The target is a helix-turn-helix domain from bacteria, a small helical fold of a kind best known for binding DNA. The binder is a nanobody, a single antibody domain of 126 residues. Both chains are numbered sequentially as shown here, not by an antibody scheme.

Target sequence: MDKKEKIKQDFGSHLQKLRVSKDLSIRKLASRSNLEYSQVQRIEQGKVNITLSTIHALAEGLEISTAELFTY

Starting nanobody: QVQLQESGGGLVAAGGSLRLSCAASGNLDNVFLMGWYRQAPGKERELVASIEDDGKIAYADSVKGRFTISRDNAKNTVYLAMASLKPEDTAVYYCAAIVLFDDDPDEPDLLPVPYWGQGTQVTVSS

Here is the predicted structure of the unmutated complex.
Amino acid sequence: MDKKEKIKQDFGSHLQKLRVSKDLSIRKLASRSNLEYSQVQRIEQGKVNITLSTIHALAEGLEISTAELFTY
Amino acid sequence: QVQLQESGGGLVAAGGSLRLSCAASGNLDNVFLMGWYRQAPGKERELVASIEDDGKIAYADSVKGRFTISRDNAKNTVYLAMASLKPEDTAVYYCAAIVLFDDDPDEPDLLPVPYWGQGTQVTVSS
């Protein structure tokens, strides 16, 4: 597995774990983060890089601090 | 590449204080967040405190009012001042730096890459 692909997959898998632990659907997290459903879906699948603003938006939608996105 | 070296851990009595240090070296240009995390035996790693490049600070609820994160940019060092320590604070404490890596100049999005230190043990005796 490419090192860059593993980095994206690890973040995406952790994001999914956090979302599920808060009993949120992809659609609900996207809505709370002001992101598109497909954008959240592709991030969780490890298919895309993300912007800093998207990192902050996801943390806001999950109601966690930004640093909690990186506990994995 | 970022290298992180923690120091300052040890054995301390309940109610005591410790100060952890994390010296960062290597390519630090795109570090957007540095933080302290901890992991006790049989538990998941948890955030303790973080500081973003714009100065925004976050603490875990369990340490608010007792721990203080700070940064010395001249030394590329982040500190965790721990006071009023409790046995529950016993854990391995890890420093982390989160780097936004530009892996493709034709693509505008970035790759968030976490770097970890090797950890320093903090043990608080009752």
């Amino acid at each position: 597995m490419d090192k860059k692909e593993k980095i994206k997959q690890d973040f995406g898998s952790h994001l999914q774990k956090l979302r599920v632990s808060k009993d949120l659907s992809i659609r609900k997290l996207a809505s709370r983060s002001n992101l598109e459903y497909s954008q959240v879906q592709r991030i969780e699948q490890g298919k895309v890089n993300i912007t800093l603003s998207t990192i902050h938006a996801l943390a806001e939608g999950l109601e966690i601090s930004t640093a909690e996105l990186f506990t994995y | 590449q970022v290298q992180l070296q923690e120091s300052g851990g040890g054995l301390v009595a309940a109610g005591g204080s410790l100060r952890l240090s994390c010296a960062a070296s290597g390519n630090l240009d795109n570090v957007f967040l540095m933080g302290w995390y901890r992991q006790a035996p049989g538990k998941e790693r948890e955030l303790v405190a973080s500081i973003e490049d714009d100065g925004k600070i976050a603490y875990a609820d369990s340490v608010k009012g007792r721990f203080t994160i700070s940064r010395d940019n001249a030394k590329n060092t982040v500190y965790l001042a721990m006071a009023s320590l409790k046995p529950e604070d016993t854990a391995v404490y890890y420093c982390a730096a989160i780097v936004l890596f530009d892996d493709d100049p034709d693509e505008p999005d970035l790759l968030p890459v976490p770097y970890w230190g090797q950890g320093t043990q903090v043990t608080v005796s009752s």

The site on the target combines three surfaces. Lys4, Ile7, Lys8 and Phe11 lie on one helix, with Lys17 further along, and bring positive charge beside greasy side chains. Asn49, Ile50 and Thr51 form a loop leading into the helix that carries Leu52, Ile55 and His56. Thr66, Ala67, Glu68 and Phe70 lie near the C-terminus, followed by Thr71 and Tyr72. In the starting nanobody, Phe32 and Leu33 of CDR1, Glu52 of CDR2 and framework residues Tyr37 and Leu47 cover the C-terminal part, while the long CDR3 reaches the lysines and the Asn49 loop. No binding was measured: every structure and every outcome below is the output of a prediction model.

The first design puts glutamine in place of Leu100 in CDR3, and predicted binding is about unchanged, so the running best stays as it was. Leu100 rests on the target's Leu52, and Gln100 does the same. The swap trades a greasy side chain for a polar one of similar length, which probably explains why the contact survives. Nearby, the binder's Asp104 gains a salt bridge with the target's Lys4, while Asp103 loses its contacts with Lys4 and Asn49.

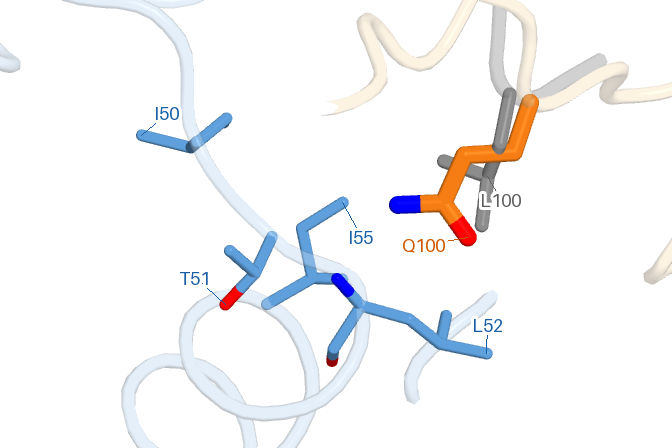
Glutamine in place of the binder's Leu100, with the old side chain in gray, the new one in orange and the target's Ile50, Thr51, Leu52 and Ile55 in blue. Throughout, dashed lines are the polar contacts of just the one model drawn; the description keeps to bonds found in a majority of the models.

The next design places glycine at Asp109, near the tip of CDR3. Predicted binding is stronger, and this becomes the running best. Asp109 lies against the target's Asn49 and Ile50; Gly109 hardly meets either. A charged side chain probably gains little beside greasy Ile50, so losing it may cost nothing. Elsewhere, the binder's Asp103 and Asp104 now both form salt bridges with the target's Lys4, and Leu100 reaches Ile55.

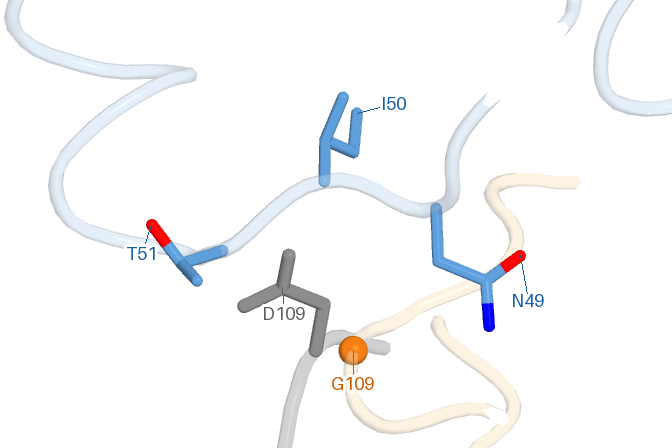
Glycine in place of the binder's Asp109, near the target's Asn49, Ile50 and Thr51.

Two replacements come together next: leucine for Phe32 in CDR1 and proline for Val113 late in CDR3. Predicted binding is much weaker, and the running best is kept. Phe32 packs against the target's Leu52 and Thr66, whereas Leu32 keeps only Leu52. Pro113 still touches Ile7, as Val113 does, but the backbone pairing between the binder's Leu110 and the target's Ile50 disappears. The smaller, non-aromatic side chain and the stiff proline could each contribute, and this design cannot separate them.

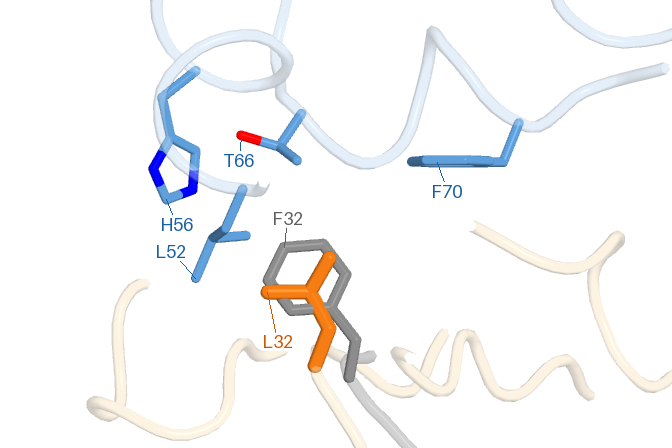
Leucine in place of the binder's Phe32, near the target's Leu52, His56, Thr66 and Phe70.

Leucine in place of Gly109 leaves predicted binding much weaker, and the design is set aside. Gly109 has almost no contact of its own, while Leu109 lies against the target's Asn49. In exchange, the backbones of the binder's Glu107 and Pro108 lose their hydrogen bonds to that same Asn49, and Pro112 leaves Ile50. A greasy side chain against a polar asparagine is probably poor payment for those losses.

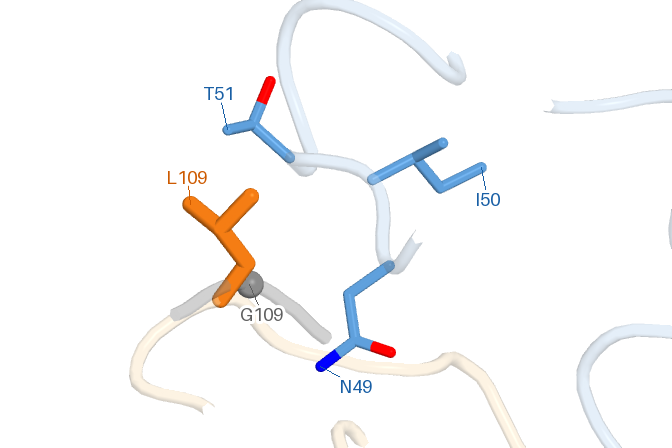
Leucine in place of the binder's Gly109, near the target's Asn49, Ile50 and Thr51.

Position 100 comes up again, this time with proline for Leu100, and predicted binding is weaker; the running best stands. Leu100 packs against the target's Ile55, but Pro100 has no steady contact with the target. The salt bridge from the binder's Asp103 to Lys4 goes too, as does the contact of Trp116 with Thr71. Proline is shorter and more rigid than leucine, which may be why this stretch of the loop loses its hold.

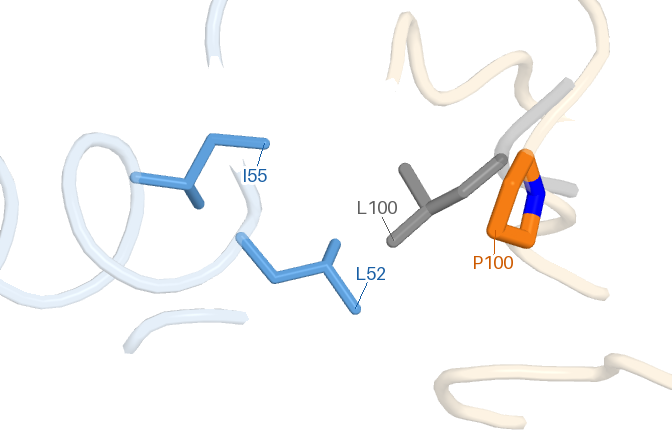
Proline in place of the binder's Leu100, near the target's Leu52 and Ile55.

Another paired design puts aspartate in place of Phe32 and isoleucine in place of Leu110. Predicted binding is much weaker, and neither replacement is carried forward. Phe32 packs on the target's Leu52 and Thr66, while Asp32 only grazes Leu52. Ile110 keeps the backbone pairing with Ile50 and adds side-chain contact with Ile50 and Thr51 to that with Leu52. The contacts make the charge set against greasy Leu52 the likelier culprit, though the pair was never split.

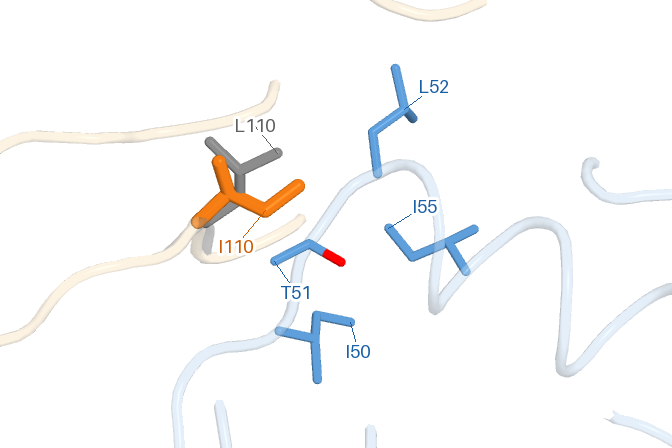
Isoleucine in place of the binder's Leu110, near the target's Ile50, Thr51, Leu52 and Ile55.

With alanine in place of Gly109, predicted binding is weaker, and glycine stays in the running best. Ala109 adds a contact with the target's Asn49 that Gly109 lacks. Meanwhile two salt bridges vanish, from the binder's Asp104 to Lys4 and from Glu107 to Lys8, and Leu100 leaves Ile55. Even one added methyl group seems to go with a poorer fit of the surrounding loop.

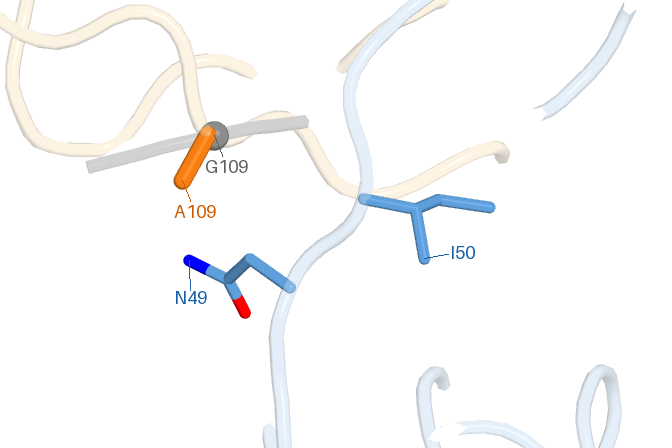
Alanine in place of the binder's Gly109, near the target's Asn49 and Ile50.

Leucine replaces Ile98, at the start of CDR3, and predicted binding is much weaker; the replacement is not kept. Both side chains pack on the target's Phe70, and the backbone of the binder's Pro112 even gains a hydrogen bond to Tyr72. The contacts do not explain so large a loss. The two residues are equally greasy and differ only in where they branch, so shape may matter here.

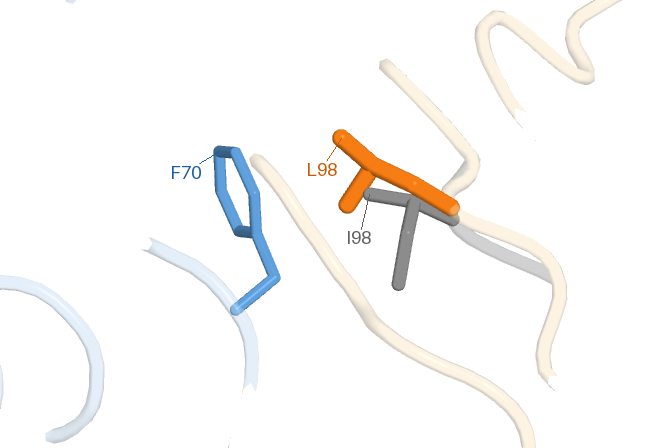
Leucine in place of the binder's Ile98, near the target's Phe70.

Valine in place of Leu111, deep in CDR3, makes predicted binding weaker, and the running best does not change. Leu111 packs on the target's Lys4, Ile7, Lys8 and Asn49; Val111 keeps the first three and drops Asn49. The backbone hydrogen bonds from the binder's Glu107 and Pro108 to Asn49 are lost as well. The shorter side chain probably fills this spot less well.

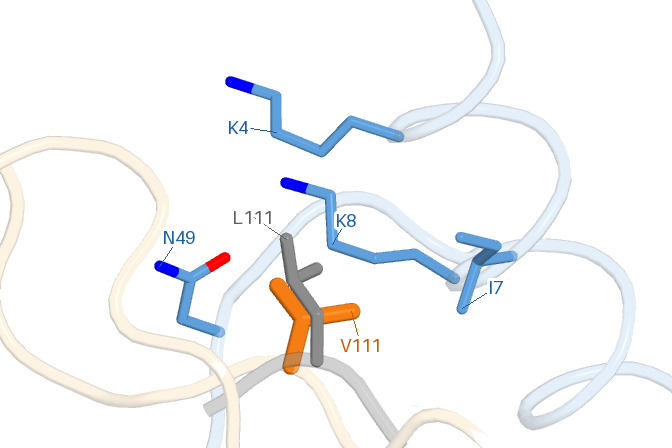
Valine in place of the binder's Leu111, near the target's Lys4, Ile7, Lys8 and Asn49.

Tyrosine in place of Gly109 gives much weaker predicted binding, so the design is dropped. Tyr109 packs on the target's Asn49 and Thr51, far more contact than Gly109 makes. However, the binder's Glu107 loses both its salt bridge with Lys8 and its backbone hydrogen bond to Asn49. The large ring likely takes up space at the expense of its neighbors.

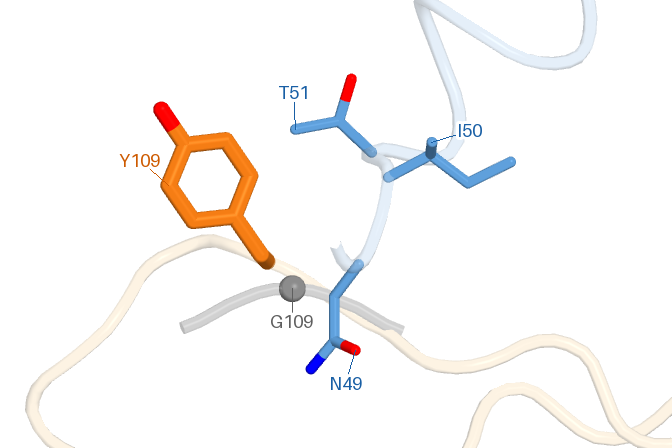
Tyrosine in place of the binder's Gly109, near the target's Asn49, Ile50 and Thr51.

Valine in place of Gly109 also comes out much weaker in predicted binding, and the running best remains. Val109 lies against the target's Asn49, and Glu107 again gives up its salt bridge with Lys8 and its backbone hydrogen bond to Asn49. As a greasy side chain facing a polar one, valine probably earns too little to cover this.

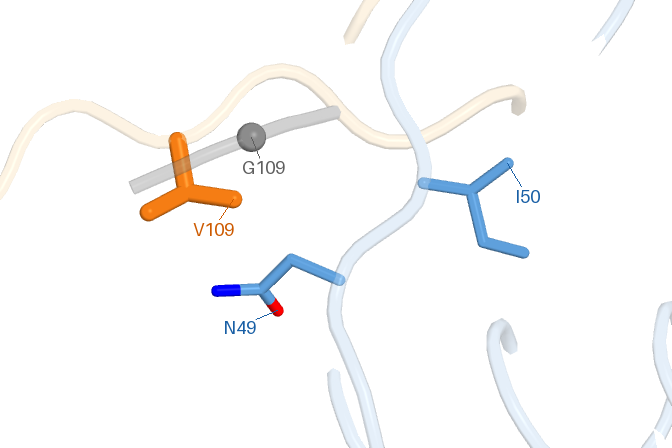
Valine in place of the binder's Gly109, near the target's Asn49 and Ile50.

One residue earlier, glycine replaces Pro108. Predicted binding is weaker, and proline is retained. The backbone of Pro108 hydrogen-bonds to the target's Asn49, but Gly108 holds no steady contact. The salt bridges from the binder's Asp104 to Lys4 and from Glu107 to Lys8 are also missing. Glycine is more flexible than proline, so the loop may be held less firmly.

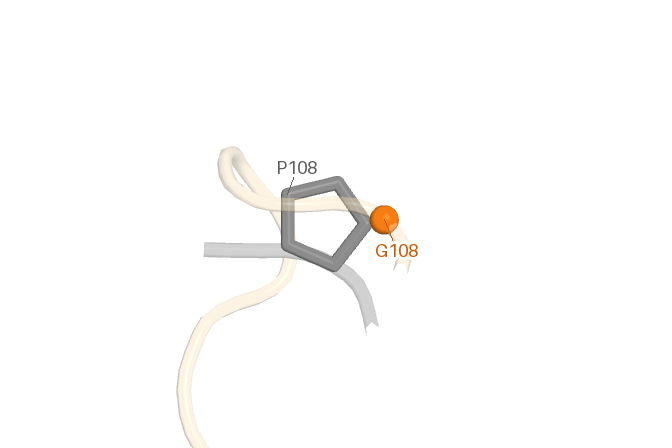
Glycine in place of the binder's Pro108, with no target residue close enough to be drawn.

The next design pairs glycine in place of Asn30, in CDR1, with valine in place of Leu110. Predicted binding is stronger, and both replacements enter the running best. Residue 30 has no steady contact before or after. Val110 keeps the backbone pairing with the target's Ile50 and moves its side-chain contact from Leu52 to Thr51. Phe32 now reaches Phe70, Leu33 reaches Thr66, and Glu52 hydrogen-bonds to His56. Which replacement helps is not resolved.

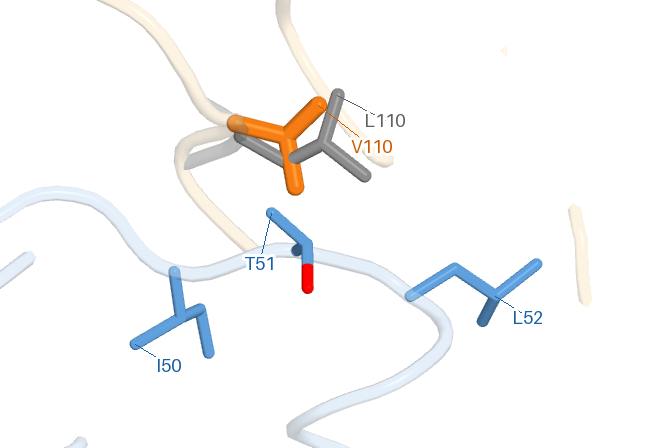
Valine in place of the binder's Leu110, near the target's Ile50, Thr51 and Leu52.

Alanine in place of Gly109 is tried again on this new background, and predicted binding is once more weaker; glycine stays. Ala109 packs on the target's Asn49, while the binder's Glu44 loses its salt bridge with Lys17 and Glu107 loses its own with Lys8. Lost charge pairing plausibly outweighs the small greasy contact gained.

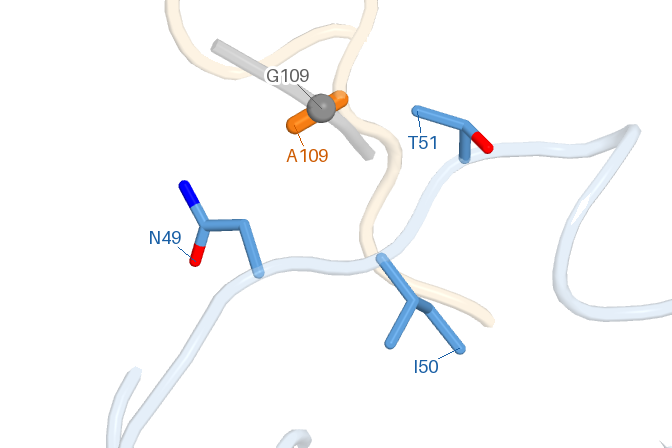
Alanine in place of the binder's Gly109 on the later background, near the target's Asn49, Ile50 and Thr51.

Glutamate in place of Asp104, in CDR3, makes predicted binding stronger and becomes the running best. Asp104 only skims the target's Lys4, and Glu104 has no steady contact at all. The binder's Glu52 gains a hydrogen bond to Thr66 and Asp103 packs on Lys4, but Glu107 loses its salt bridge with Lys8. The negative charge is kept, yet the contacts do not clearly account for the gain.

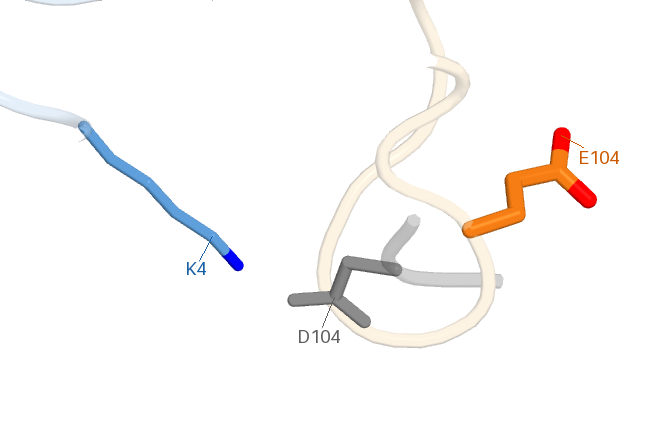
Glutamate in place of the binder's Asp104, near the target's Lys4.

Methionine in place of Leu33, in CDR1, gives weaker predicted binding, and leucine is kept. Both side chains pack on the target's Thr66 and Ala67. The difference lies beside them: the binder's Glu52 loses its hydrogen bond and packing with Thr66. Methionine is longer and more flexible, which may disturb that neighbor.

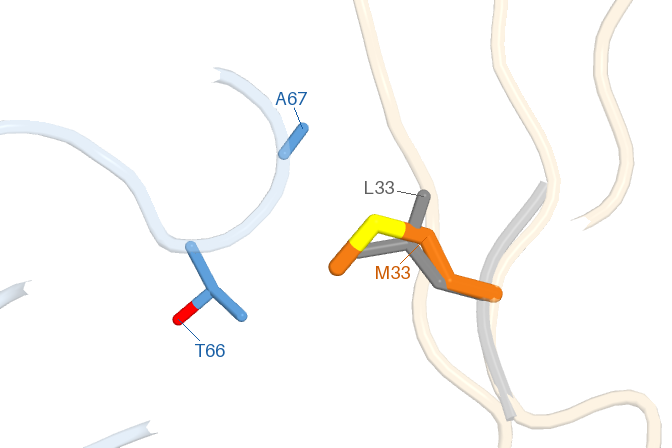
Methionine in place of the binder's Leu33, near the target's Thr66 and Ala67.

The best design overall is therefore the one with glutamate at 104, which also carries Gly30, Gly109 and Val110. Its predicted binding is much stronger than that of the starting nanobody, and its modelled interface is confident.

Best design: QVQLQESGGGLVAAGGSLRLSCAASGNLDGVFLMGWYRQAPGKERELVASIEDDGKIAYADSVKGRFTISRDNAKNTVYLAMASLKPEDTAVYYCAAIVLFDDEPDEPGVLPVPYWGQGTQVTVSS

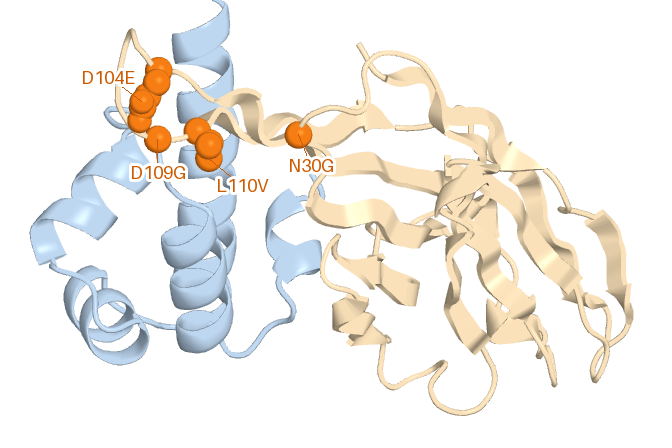
The whole complex, with the target in pale blue, the binder in pale orange and the side chains that differ from the start as orange spheres.

Taken together, the predictions favor a binder that meets this target with greasy side chains at both ends of the site and acidic ones near its lysines. Against Leu52, Thr66 and Phe70 they favor phenylalanine at 32, though both alternatives there were tested only alongside a second replacement. Leucine at 33 and isoleucine at 98 are favored over close relatives, so shape seems to count as well as greasiness. Leucine at 111 suits the patch of Lys4, Ile7, Lys8 and Asn49 better than valine.

Position 100 accepts leucine or glutamine about equally, but not proline. At 109 glycine is favored over aspartate, alanine, valine, leucine and tyrosine: contact with Asn49 does not repay a side chain there. Proline at 108 is favored over glycine, and its backbone bonds to Asn49. Valine at 110 keeps the pairing with Ile50, but its benefit cannot be separated from that of glycine at 30.

In the best design Asp103 and Asp106 form salt bridges with Lys4, and Glu52 hydrogen-bonds to His56 and Thr66. Acidic residues suit these places chemically, although no design tests removing their charge. What to avoid, on these predictions, is added bulk at 109, proline at 100, and any change that costs the loop its hold on Asn49 and the lysines.